# Side-chain swaps in a minibinder against an Enterococcus transcriptional regulator

The target is a BlaI/MecI/CopY family transcriptional regulator from Enterococcus sp. HY326.

Target sequence: MDRLTKRERQILEVFWRTNQPLSIADVIEQDPDLNKNTVAAVVKKLFVNNLLEIGGIGYNKTALTRQYLPTISEEQFIAQEMSQDSLSKLVTNFIDTTKDMESLNELEKQILERKKLIKKDRN

Starting binder sequence: SPLSDRELGELIRELLRAANEARNPREARRAAIAILERYMRRYGDRMPPEARELYEKLKAAEQ

This is the structural model for those sequences.
Amino acid sequence: MDRLTKRERQILEVFWRTNQPLSIADVIEQDPDLNKNTVAAVVKKLFVNNLLEIGGIGYNKTALTRQYLPTISEEQFIAQEMSQDSLSKLVTNFIDTTKDMESLNELEKQILERKKLIKKDRN
Amino acid sequence: SPLSDRELGELIRELLRAANEARNPREARRAAIAILERYMRRYGDRMPPEARELYEKLKAAEQ
């Protein structure tokens, strides 16, 4: 999963602070600087990436609306980001310093295999 | 004596594969911890400090 942007992080933090199921409208009420289209796109991305889950069904005047909850705590998310940073450093240091062409070829192969899977899932 | 390039390359490939195949962040963390524990048992003091750092951060995230 790609690293969250500052805006995406801002929206996820609304869910952590509120500690109850929130709809897109609820998020906007909590942080009026956010526009509806941005919140909707980010919530969809967070849901597809399993950082949000359906936490309930609410009701606005004319329709049922989804409410979301975070799947992990803020503390767990921060710890996970720190571990991803550490892994990235380990990989980058190896790529920058290794003299083993065979290891580099195997990493390239693994990356190419992953890219094929990503293309297949998007089709 | 530190890990050879081959040994370190194998560790890195295992960690990346575990991250890519996991269904969720919790599964990815558990798999990475298991890999690192296996390597630390096998290689001991030869493990790079960066790999030990990664392990400590992953264990902290379990709490």

All structures and binding effects described here are computed, and nothing has been measured.

1. The first design is P25K, in binder helix 2, where the proline only grazes target Q80. P25K is predicted to be unfavorable for binding. The model cannot place this variant reliably, and so faint a contact does not explain the loss. The starting design remains the running best.

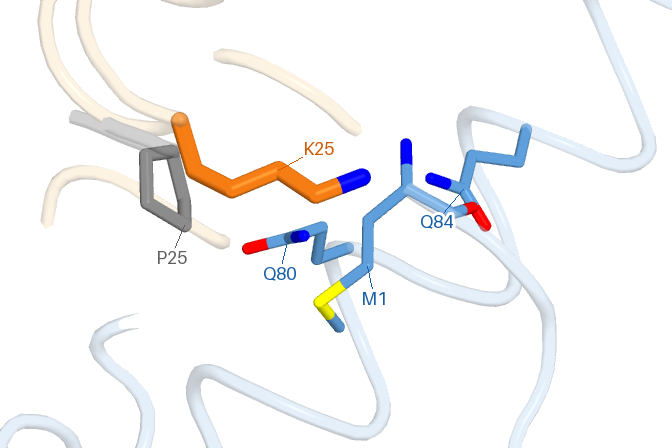
P25K beside target M1, Q80 and Q84, with the old side chain gray, the new one orange and target residues blue. The close-ups each come from a single predicted structure, whose polar contacts are dashed; a bond that most other predictions lack is treated as absent in the text.

2. D5E lengthens a helix 1 aspartate that hydrogen-bonds to target T98 and the K99 backbone while resting against T98 and D100. The predicted interface is much worse than that of the running best. No dependable pose emerges. Since the charge is unchanged, the extra methylene probably pushes the carboxylate out of register with this target loop.

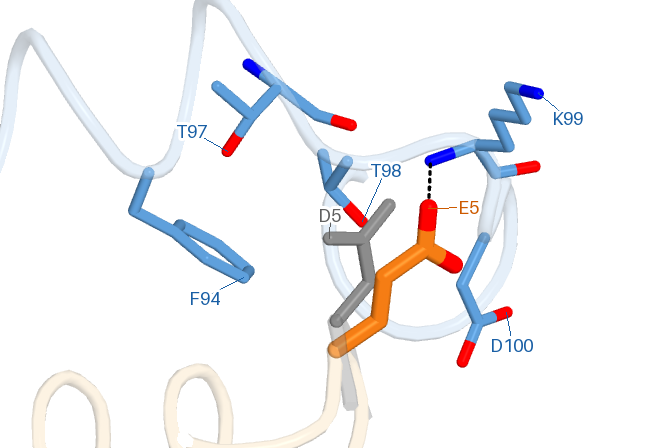
D5E with target F94, T97, T98, K99 and D100.

3. A61V enlarges an alanine in the binder's C-terminal loop that sits against target A79. The variant's predicted affinity comes out behind the running best. Its placement is uncertain, but a branched side chain may be too bulky where a methyl fits.

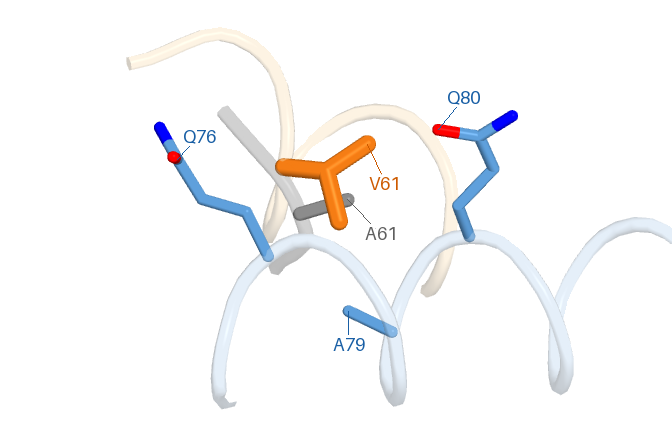
A61V with target Q76, A79 and Q80.

4. E62P changes the next loop residue, a glutamate with no lasting target contact. Here, modelled binding gets better. The proline lies against target E75, and its backbone hydrogen-bonds to Q76. Binder P25 picks up target I72, while binder K57 and A61 lose S83 and A79, respectively. Proline plausibly stiffens the tail in a useful conformation. E62P is carried forward.

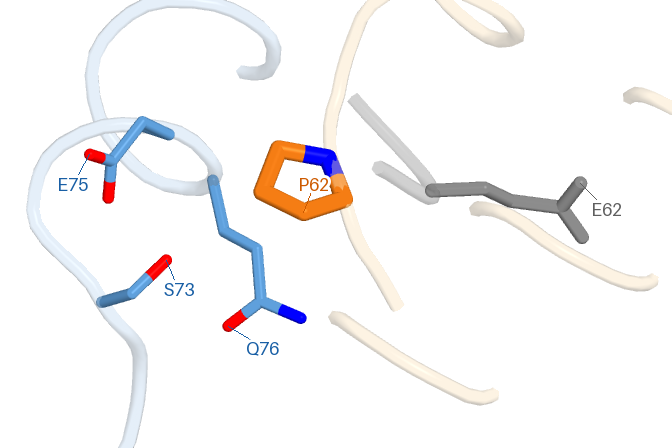
E62P with target S73, E75 and Q76.

5. L16Q puts an amide in place of a helix 1 leucine that leans on target V91. The swap is computed to be strongly unfavorable for binding, and leaves no trustworthy pose. Glutamine would likely give up water beside the valine without gaining a hydrogen bond in return.

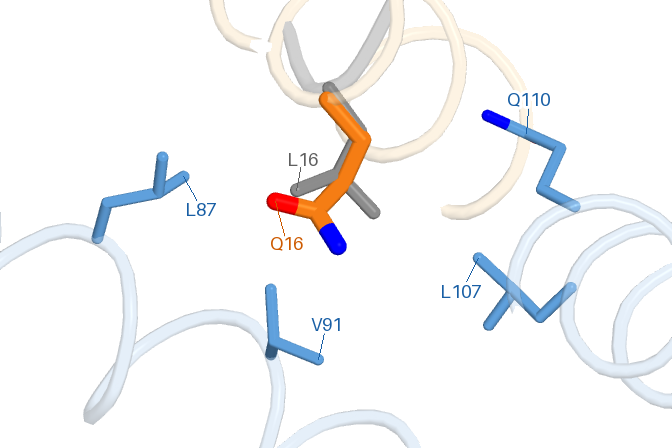
L16Q with target L87, V91, L107 and Q110.

6. E50F replaces a helix 3 glutamate that just brushes target L90 and N93. The modelled interface is far poorer than that of the running best. There is no reliable complex to inspect, and the glutamate's slight contacts do not account for so large a drop.

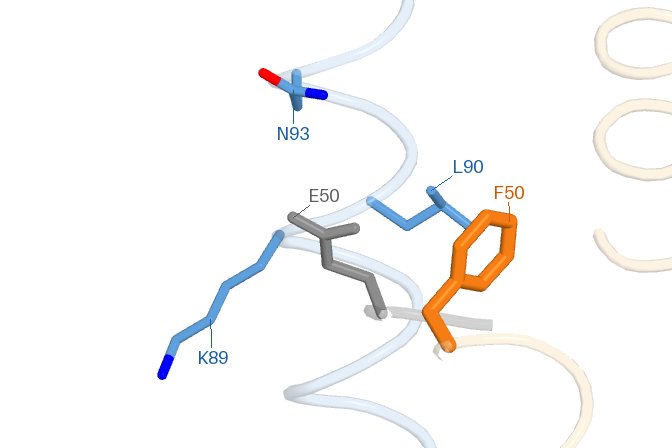
E50F with target K89, L90 and N93.

7. K57W, also in helix 3, exchanges a lysine that touches target M82 and hydrogen-bonds to S86. Its predicted affinity comes out ahead of the running best. The tryptophan gives up that bond but spreads across target A79, M82 and S83, and its broad ring probably covers this helical face better. Binder A61 now meets target A79 and Q80, and binder P62 trades E75 for I72; binder P25 loses I72, and binder D5 loses D100. K57W joins E62P in the running best.

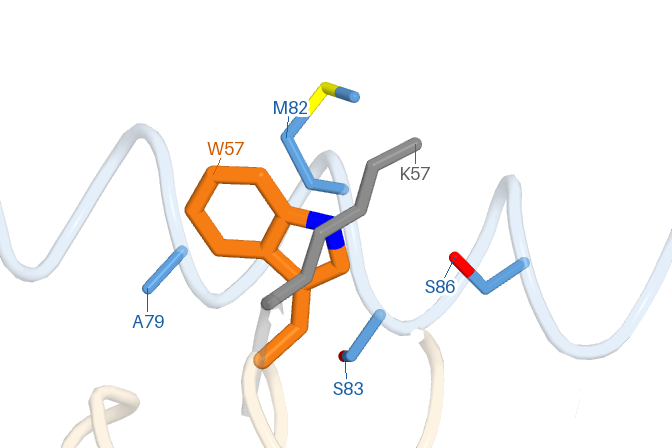
K57W with target A79, M82, S83 and S86.

8. I12V trims one carbon from a helix 1 isoleucine nestled among target L90, V91 and F94. Predicted binding gets much worse. Valine reaches only F94, and binder D5 loses its hydrogen bond to target T98. New contacts between binder R13 and target S103 do not compensate. The hydrophobic patch seems to need the isoleucine's full reach.

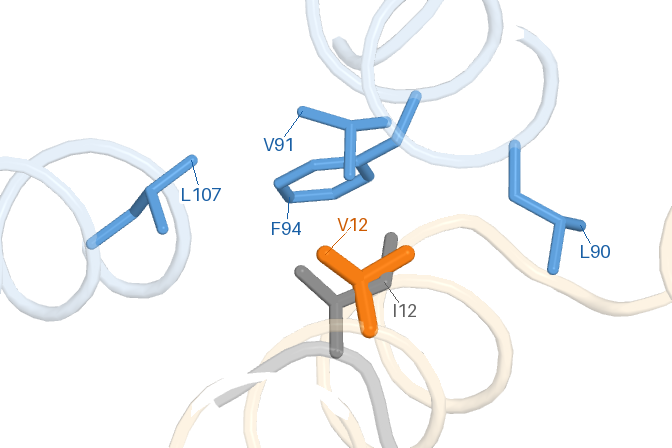
I12V with target L90, V91, F94 and L107.

9. R6K alters a helix 1 arginine that forms a salt bridge with target E102 in the starting model, but only skims D100 and S103 in the running best. R6K is predicted to be roughly neutral for binding. Lysine skims the same pair, and binder E50 gains a contact with target K89. Either cation apparently serves here, and the arginine stays.

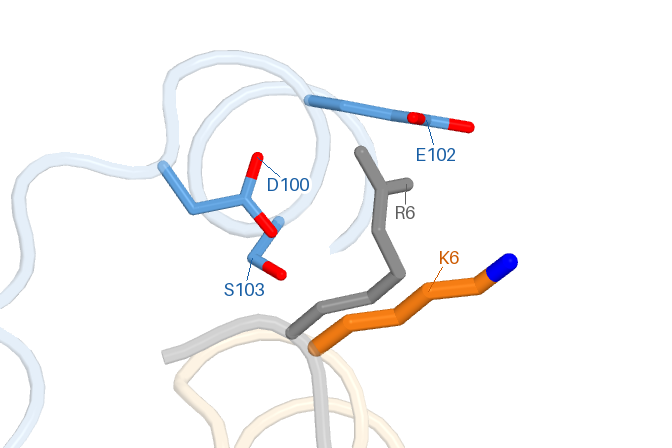
R6K with target D100, E102 and S103.

10. D5N removes the charge from the aspartate bonded to target T98 and the K99 backbone, while keeping its size. The computed interface is far worse than that of the running best. Asparagine bonds instead to target T97, including its backbone. Binder L16 and N20 gain contacts with target Q110, and binder L54 loses S86. Together with D5E, this suggests that the target loop needs both the carboxylate and the short side chain.

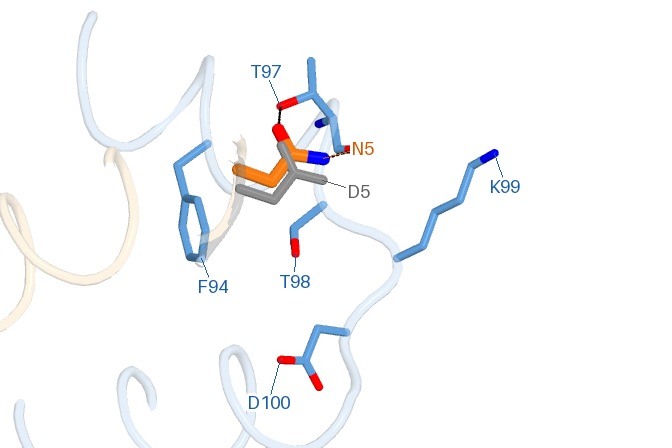
D5N with target F94, T97, T98, K99 and D100.

11. L54K puts a charge where a helix 3 leucine lies across target S83, S86 and L87. The expected affinity comes out far behind the running best. The binder finds no convincing pose, probably because burying an ammonium group in the leucine's place is costly.

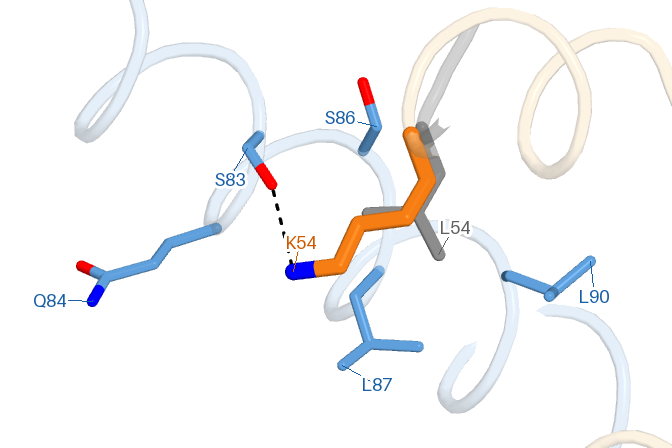
L54K with target S83, Q84, S86, L87 and L90.

12. R29W replaces a helix 2 arginine that has no consistent partner on the target. Modelled binding stays about where it was. The tryptophan does reach target Q80, but this contact, perhaps too peripheral, brings no clear benefit. The swap is not kept.

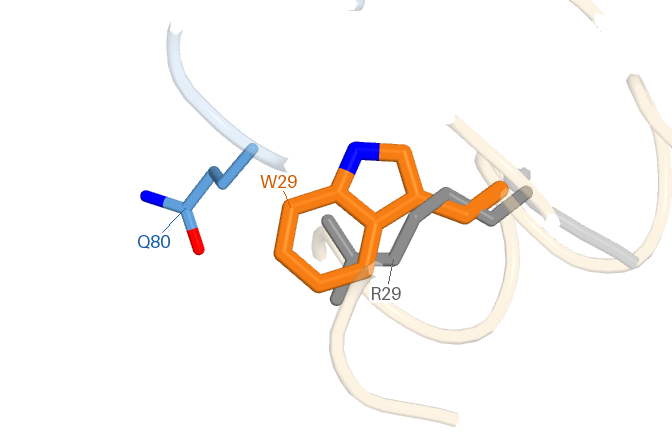
R29W with target Q80.

13. L8N puts a polar residue in place of a helix 1 leucine touching target F94. The prediction is that L8N is about neutral for binding. Asparagine still touches F94, so this position may lie at the rim of the hydrophobic patch, where an amide can stay hydrated. The running best retains leucine.

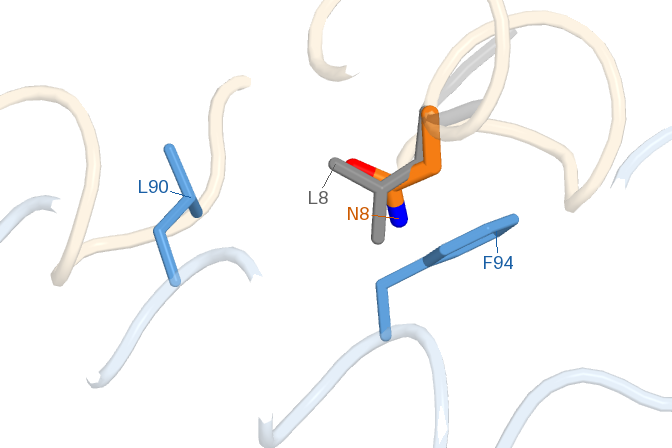
L8N with target L90 and F94.

14. R13K changes a helix 1 arginine that lies along target E106 and L107 and hydrogen-bonds through its own backbone to Q110. The predicted interface is worse than that of the running best. Lysine keeps only E106, although binder I12 picks up target L107. With the charge conserved, arginine's length and flat guanidinium group are probably what matter.

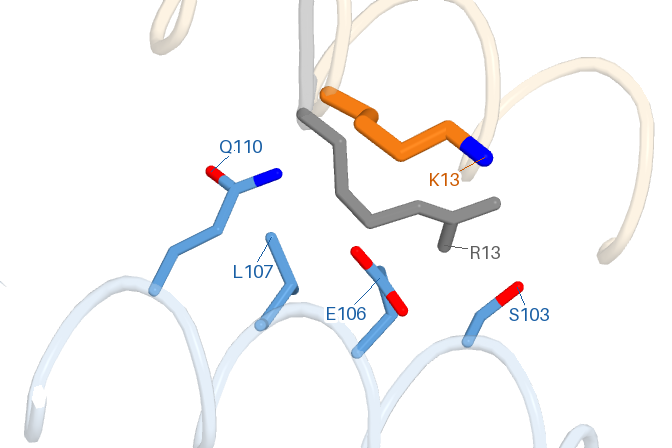
R13K with target S103, E106, L107 and Q110.

15. P25E replaces the helix 2 proline, which now has no persistent target contact. The computed affinity comes out ahead of the running best. Glutamate hydrogen-bonds to the backbone of target M1. Binder R29 also settles against target Q80, and the backbone of binder L54 bonds to target S86. Lysine fared worse here, albeit in the starting design, so the gain likely reflects an acid near the target's amino terminus more than the removal of proline. P25E is carried forward.

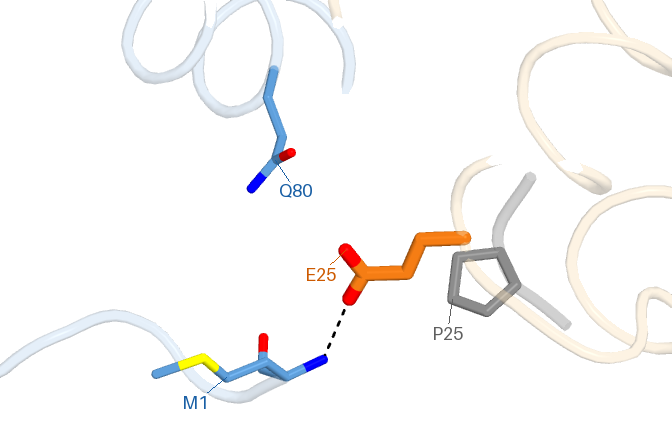
P25E with target M1 and Q80.

16. A19Q extends a helix 1 alanine that makes no regular contact with the target. With this swap, predicted binding gets worse. Glutamine scarcely reaches target Q84 and L87, while the contacts just gained by binder R29 and L54 disappear. The larger side chain may nudge the binder out of position, and the swap is dropped.

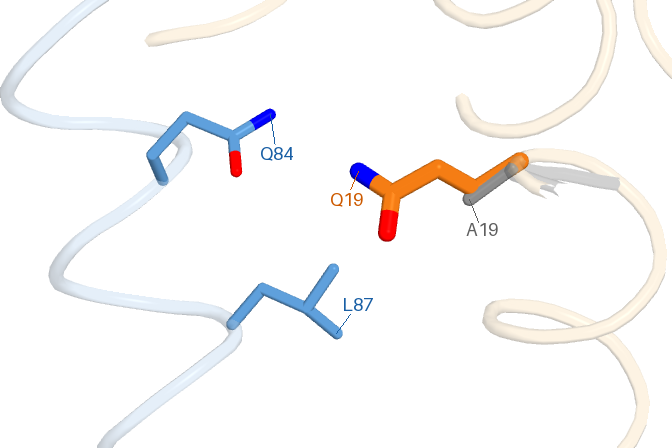
A19Q with target Q84 and L87.

The best design overall is P25E/K57W/E62P. It has a confidently modelled interface and is predicted to bind far better than the starting design.

Final binder sequence: SPLSDRELGELIRELLRAANEARNEREARRAAIAILERYMRRYGDRMPPEARELYEWLKAAPQ

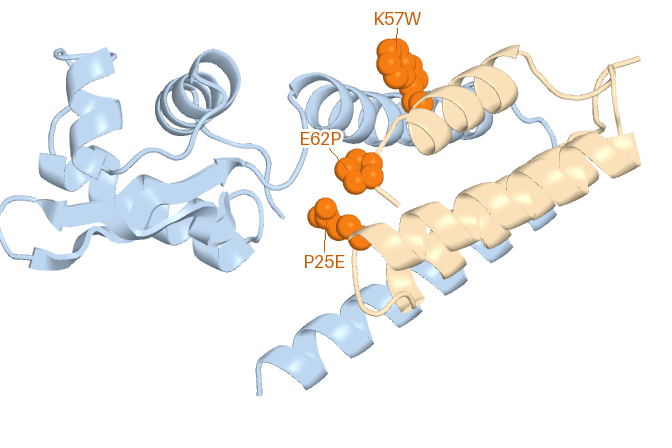
The whole final complex, with the target pale blue, the binder pale orange and the side chains of P25E/K57W/E62P as orange spheres.

Against this target, the predictions favor a well-filled hydrophobic center: binder I12 against target L90, V91 and F94, binder L16 against V91, and binder L54 across S83, S86 and L87. Binder L15 and L58 add packing nearby but are untested. At one end, the models favor a short acid at binder position 5 for target T98 and K99, and arginine over lysine at position 13 for target E106 and L107. At the other, they favor a broad aromatic at binder position 57, a small residue at 61, proline at 62, and an acid at 25 that can reach target M1.

Binder positions 6, 8 and 29 tolerate the one swap tried at each. The predictions argue against polar or charged residues at binder positions 16 and 54, a shorter side chain at 12, lysine at 25, phenylalanine at 50, and added bulk at 19 or 61. Even conservative swaps deserve caution where the fit is close, since changing either the length or the charge of binder D5 is predicted to cost a great deal of binding.